The target is an HRDC domain-containing protein from Kingella.

Target sequence: MRIGKFGDEILRVCAPFSGSLNDDLARKRLLLRELQSWCAATAQAEDVAEFRVLSKPTLRAIANKLPENMDALHHVHGLDNEKIGKYGEALIEICSRFQAE

Starting nanobody, numbered sequentially along the chain: AVQLQASGGGFVQPGGSLRLSCAASGFTFSVFYMGWFRQAPGKEREFVSAISLNGDITYYADSVKGRFTISRDNSKNTVYLQMNSLRAEDTATYYCAARPGSLRDLRLGEGINYWGQGTQVTVSS

All structures and outcomes here were computed rather than measured, with each effect judged by comparing the predicted interfaces of two designs.

## Candidate 1: D105R

D105R reversed a charge in the binder's CDR3, and predicted affinity decreased sharply. Asp105 had made no consistent contact with the target, yet with arginine there the nanobody could not be placed reliably. The contacts do not explain this, though the aspartate may have helped shape its own loop. The starting design was kept.

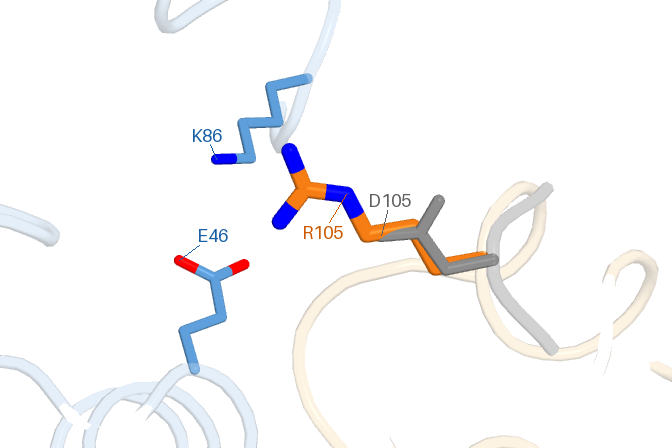
D105R laid onto the earlier pose near target Glu46 and Lys86, with the old side chain in gray, the new one in orange and target residues in blue. Only one of the repeated predictions is pictured each time, with dashes for its possible hydrogen bonds; a bond that most other predictions lack is treated as absent in the text.

## Candidate 2: I57L

In CDR2, I57L brought a large decrease in predicted affinity relative to the starting design. Binder Ile57 had rested against target Glu89, whereas the leucine variant had no dependable binding position. The two side chains are equal in size and differ in where they branch, so shape may have mattered, but this contact alone hardly explains so large an effect.

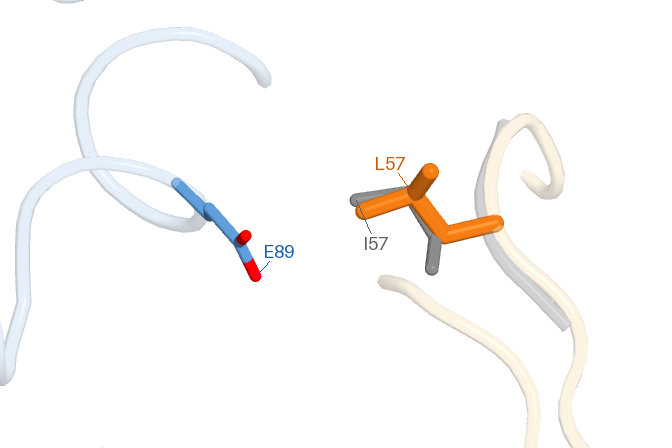
I57L laid onto the earlier pose, beside target Glu89.

## Candidate 3: N113D

Predicted affinity decreased with N113D in CDR3. Binder Asn113 had lain against target Ala45, and aspartate did the same. With shape and contact largely preserved, the likely cost was the new negative charge, which gains nothing from an alanine methyl group and is expensive to shield from water.

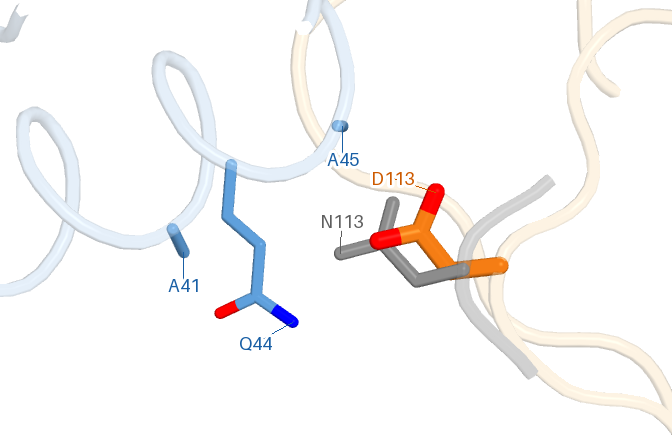
N113D with target Ala41, Gln44 and Ala45.

## Candidate 4: N113Y

N113Y put an aromatic ring at the same CDR3 position, and predicted affinity decreased compared with the starting design. Binder Tyr113 kept asparagine's contact with target Ala45 and also reached target Gln44. These contacts leave the loss unexplained, but they show that touching more of the target need not improve a design. Asparagine stayed.

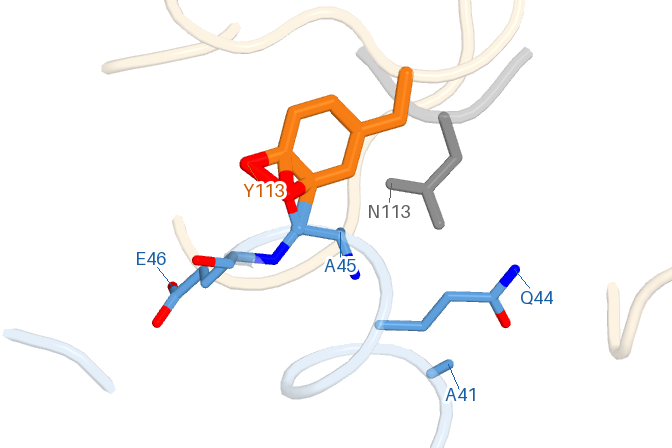
N113Y with target Ala41, Gln44, Ala45 and Glu46.

## Candidate 5: F32E

With F32E in CDR1, predicted affinity decreased steeply. Binder Phe32 had leaned on target Ala41, and the glutamate variant yielded no convincing complex. Alanine on a helix offers a small nonpolar surface that a ring can cover. A carboxylate probably suited that surface poorly, since it would give up water without finding a polar partner.

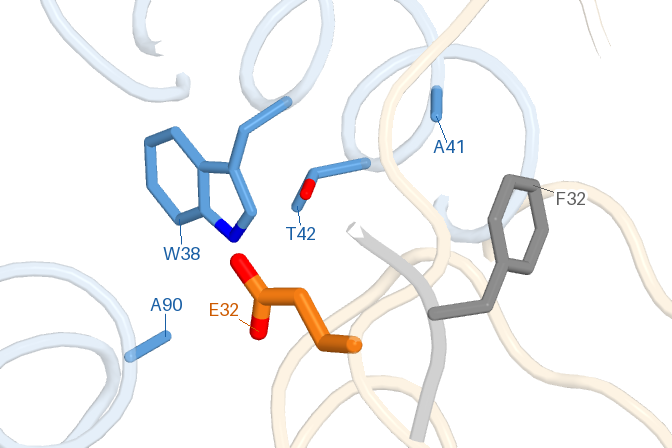
F32E laid onto the earlier pose, with target Trp38, Ala41, Thr42 and Ala90.

## Candidate 6: Y33M

The neighboring CDR1 substitution, Y33M, decreased predicted affinity. Binder Tyr33 had only grazed target Glu89, Ala90 and Glu93, while methionine settled against that alanine. The closer contact may not have made up for losing a rigid ring and a hydroxyl able to hydrogen-bond with the nearby glutamates. Tyrosine was retained.

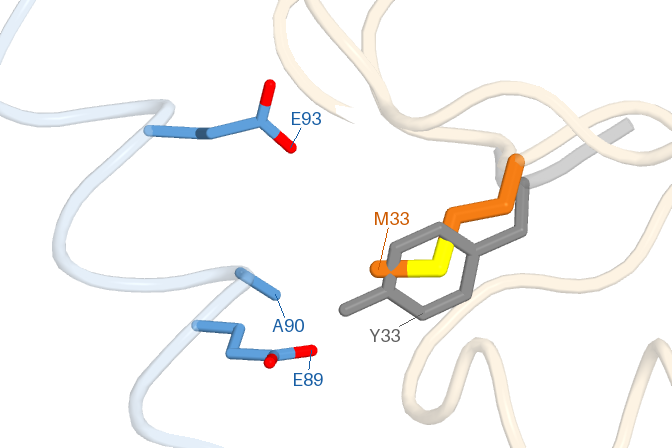
Y33M with target Glu89, Ala90 and Glu93.

## Candidate 7: L53E

L53E introduced an acid into CDR2 and greatly decreased predicted affinity. Binder Leu53 had nestled against target Ala90, Glu93 and Ile94, with its backbone hydrogen-bonded to Glu93. No trustworthy arrangement emerged for the variant. Glutamate would both weaken the nonpolar packing and bring a negative charge up to the target's glutamate, and either could have contributed.

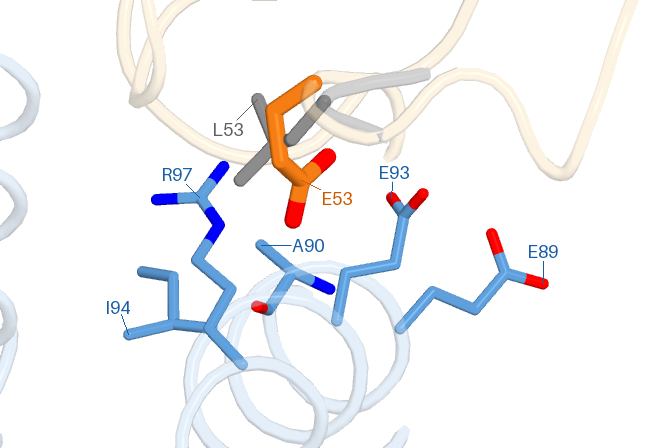
L53E laid onto the earlier pose, with target Glu89, Ala90, Glu93, Ile94 and Arg97.

## Candidate 8: F32P

A large decrease in predicted affinity followed F32P in CDR1. The substitution removed the ring that had covered target Ala41, and the binder's placement became uncertain. Proline restricts the backbone and lacks an amide hydrogen, so it may have distorted the loop. Glutamate had fared similarly here, however, so loss of the ring could have been a shared cause.

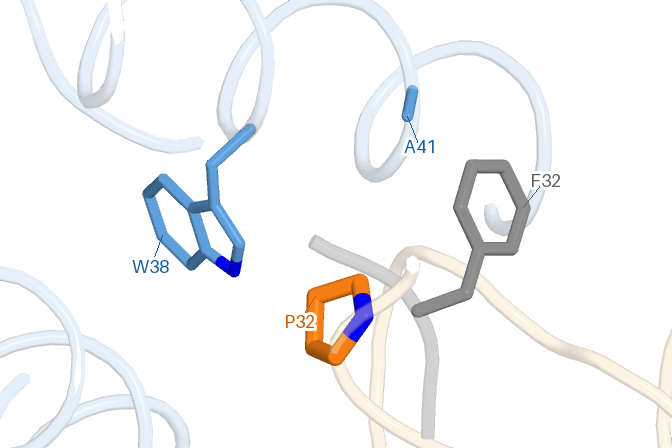
F32P laid onto the earlier pose, with target Trp38 and Ala41.

## Candidate 9: G111Y

When G111Y added a bulky side chain to CDR3, predicted affinity decreased. Binder Gly111 had only brushed target Ala45, and tyrosine did no more. The ring thus added no real packing, and it may have cost the loop a backbone conformation that glycine adopts easily. The starting design remained the best design so far.

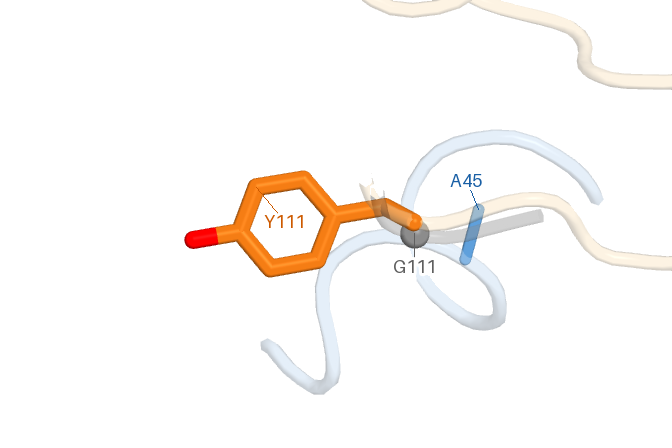
G111Y beside target Ala45.

## Candidate 10: N54S

N54S shortened a polar side chain in CDR2, and predicted affinity decreased markedly. Binder Asn54 had packed against target Glu93 and shared hydrogen bonds with it involving each residue's backbone. It had also hydrogen-bonded to target Ser96 and Arg97. The serine variant could not be positioned with confidence. An amide can donate and accept hydrogen bonds at separate atoms, and serine's short hydroxyl probably could not span the same partners.

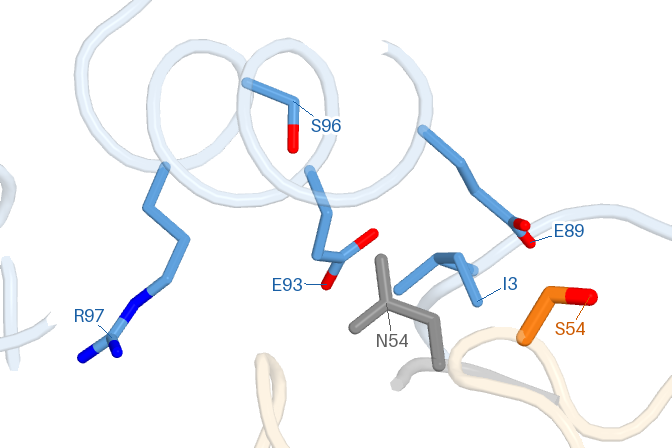
N54S with target Ile3, Glu89, Glu93, Ser96 and Arg97.

## Candidate 11: V31Y

V31Y, in CDR1, produced a large increase in predicted affinity over the starting design. Binder Val31 had packed only against target Trp38. Tyrosine lay along target Glu34, Ser37 and Trp38, and hydrogen-bonded to both the side chain and the backbone of Glu34. A long aromatic side chain with a polar tip appeared to suit this helical turn, which offers both packing surface and oxygen acceptors.

Other contacts adjusted too. Binder Phe32 gained packing against target Ala45, while binder Tyr33 now met target Ala90 and hydrogen-bonded to target Glu93. The bond from binder Thr28 to target Ser37 disappeared, as did the packing of binder Asn54 and Ile57 against target Glu93 and Glu89, respectively. The V31Y variant became the best design so far.

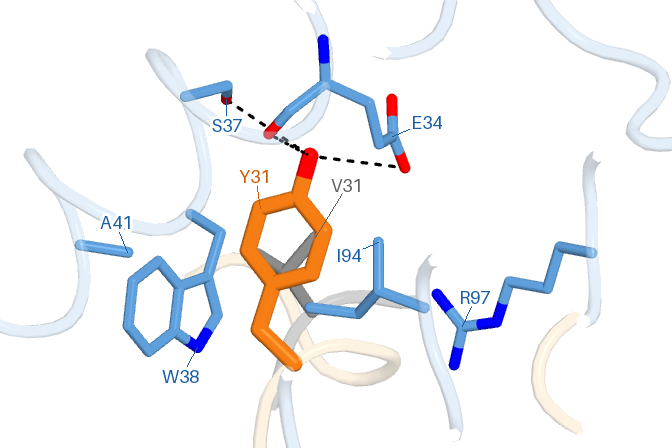
V31Y with target Glu34, Ser37, Trp38, Ala41, Ile94 and Arg97.

## Candidate 12: F32Y

Adding F32Y to CDR1 of the V31Y design decreased predicted affinity sharply. Binder Phe32 had been resting on target Ala45, but tyrosine only skimmed target Ala41, and the nanobody shifted. Hydrogen bonds were lost from binder Tyr31 to the target Glu34 backbone, from binder Tyr33 to target Glu93, and from the binder Leu103 backbone to target Glu89. The site seemed unable to accommodate even an extra hydroxyl without disturbing other contacts, and phenylalanine was kept.

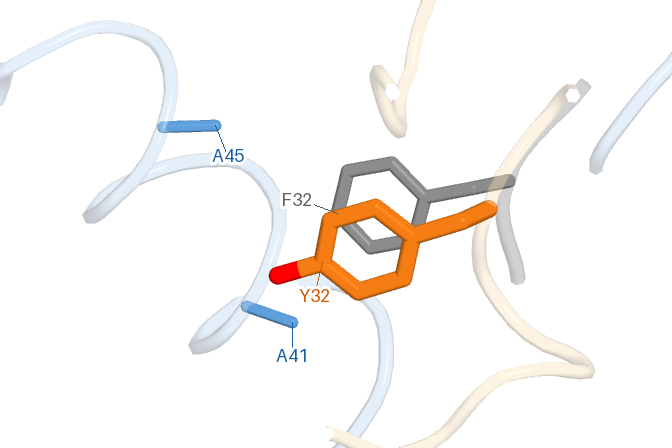
F32Y with target Ala41 and Ala45.

## Candidate 13: L53W

Against the V31Y design, predicted affinity decreased greatly with L53W in CDR2. Binder Leu53 had still been packed against target Ala90, Glu93 and Ile94, with its backbone bond to Glu93 intact. The tryptophan variant had no well-defined binding position, perhaps because its rings were too large for the space. Together with L53E, this suggested a need for a nonpolar side chain of moderate size.

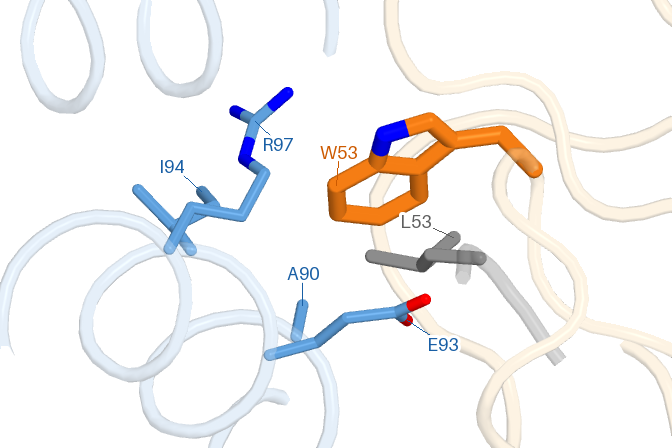
L53W with target Ala90, Glu93, Ile94 and Arg97.

## Candidate 14: P100T

Predicted affinity increased when P100T was made in CDR3 of the V31Y design. Binder Pro100 had sat against target Thr42 and Ala45. Threonine kept the packing against target Thr42 and added hydrogen bonds to it and to target Trp38, using polar groups that proline's side chain cannot engage.

The binder also gained hydrogen bonds from its Gly26 backbone to target Gln44, from its Gly101 backbone to the target Ala90 backbone, and from its Ser102 to target Glu89. Removing proline's constraint may have helped CDR3 settle. In exchange, binder Tyr31 lost its bond to the target Glu34 backbone, and binder Asn54 lost those to target Ser96 and the target Glu93 backbone. V31Y/P100T was carried forward as the best design so far.

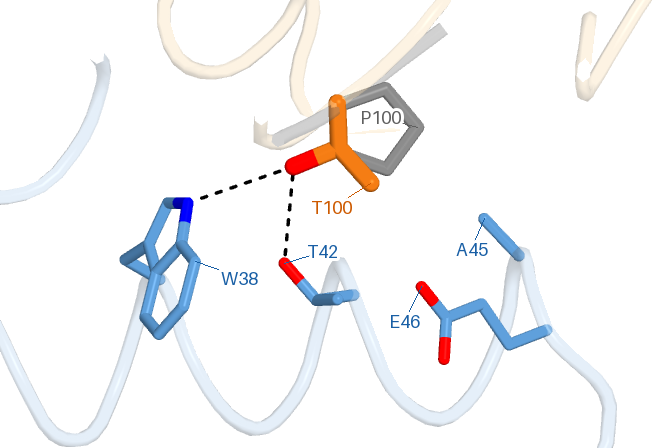
P100T with target Trp38, Thr42, Ala45 and Glu46.

## Candidate 15: N54T

N54T in CDR2 caused a steep decrease in predicted affinity relative to V31Y/P100T. Binder Asn54 had hydrogen-bonded to target Arg97 and, through its own backbone, to target Glu93. The variant was modelled in a different orientation, with binder Thr54 against target Arg33 and Glu34 and bonded to the latter through both backbone and side chain. Those contacts belonged to another binding arrangement, so they were not additions to the old one. Like serine, threonine probably lacked the reach of asparagine, which was retained.

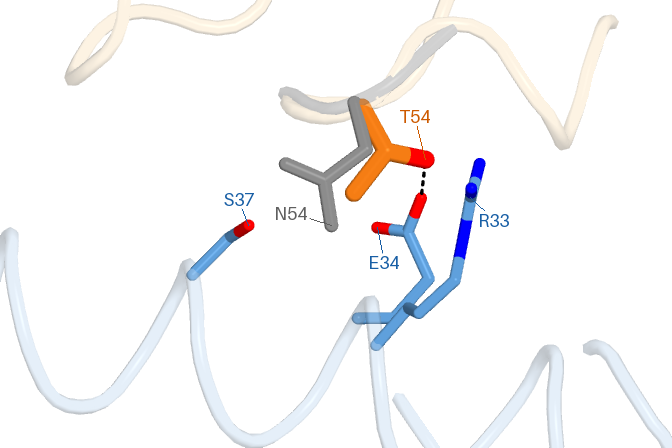
N54T with the old binder laid onto the new pose, beside target Arg33, Glu34 and Ser37.

## Candidate 16: T100F

T100F, in CDR3, strongly decreased predicted affinity compared with the best design so far. Binder Thr100 had hydrogen-bonded to target Trp38 and Thr42 while packing against the latter, and no reliable complex was predicted with phenylalanine. Its ring cannot form those bonds, but neither could proline's, which had been tolerated earlier. Excess bulk was therefore a likely part of the cost.

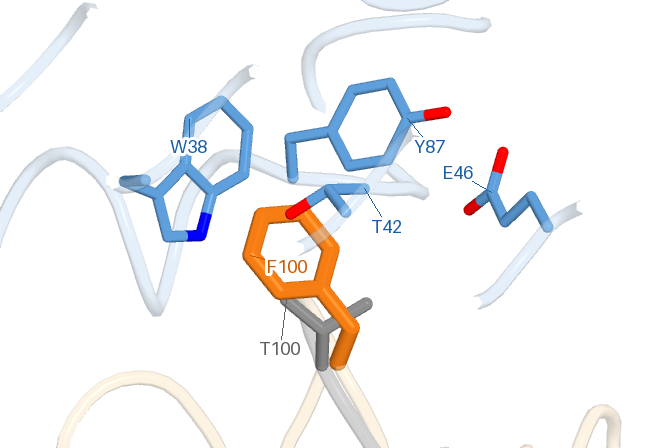
T100F laid onto the earlier pose, with target Trp38, Thr42, Glu46 and Tyr87.

## What the predictions favored

The best design overall was V31Y/P100T, with a confidently modelled interface and a large increase in predicted affinity over the start.

Final sequence: AVQLQASGGGFVQPGGSLRLSCAASGFTFSYFYMGWFRQAPGKEREFVSAISLNGDITYYADSVKGRFTISRDNSKNTVYLQMNSLRAEDTATYYCAARTGSLRDLRLGEGINYWGQGTQVTVSS

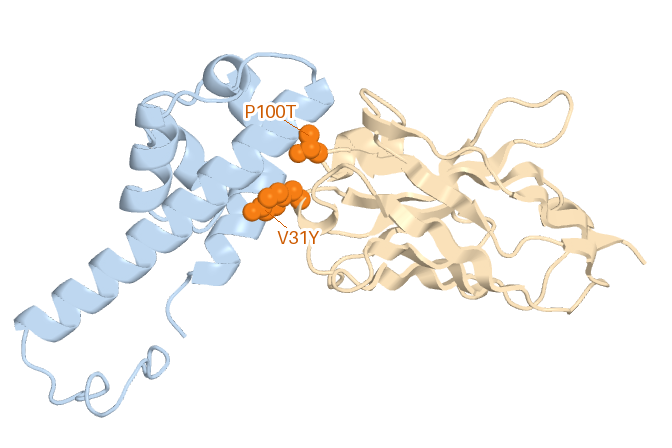
The whole final complex, with the target in pale blue, the binder in pale orange and the V31Y/P100T side chains as orange spheres.

The predictions favored a binder that spanned two helical stretches of the target. Along the first, from Glu34 to Ala45, they favored an aromatic side chain with a polar tip at binder position 31, where tyrosine covered target Ser37 and Trp38 and bonded to Glu34. Binder position 32 did best with a plain phenyl ring against target Ala45, and position 100 with a small hydrogen-bonding threonine facing target Trp38 and Thr42.

Along the second stretch, from Gly85 to Arg97, they favored a medium-sized nonpolar leucine at binder position 53, an asparagine amide at 54 and a tyrosine at 33. The target's glutamates served as hydrogen-bond hubs: Glu93 engaged binder Tyr33, Ser52 and the backbones of Leu53 and Asn54, while Glu89 engaged binder Ser102 and the backbones of Leu103 and Arg104.

On the binder, the predictions disfavored acids at positions 32, 53 and 113, large rings at 53, 100, 111 and 113, shorter hydroxyl side chains at 54, proline at 32 and methionine at 33. They also argued against assuming that a mild-looking change is safe, since F32Y and I57L were both very costly, as was reversing the charge of Asp105, which had no steady contact with the target.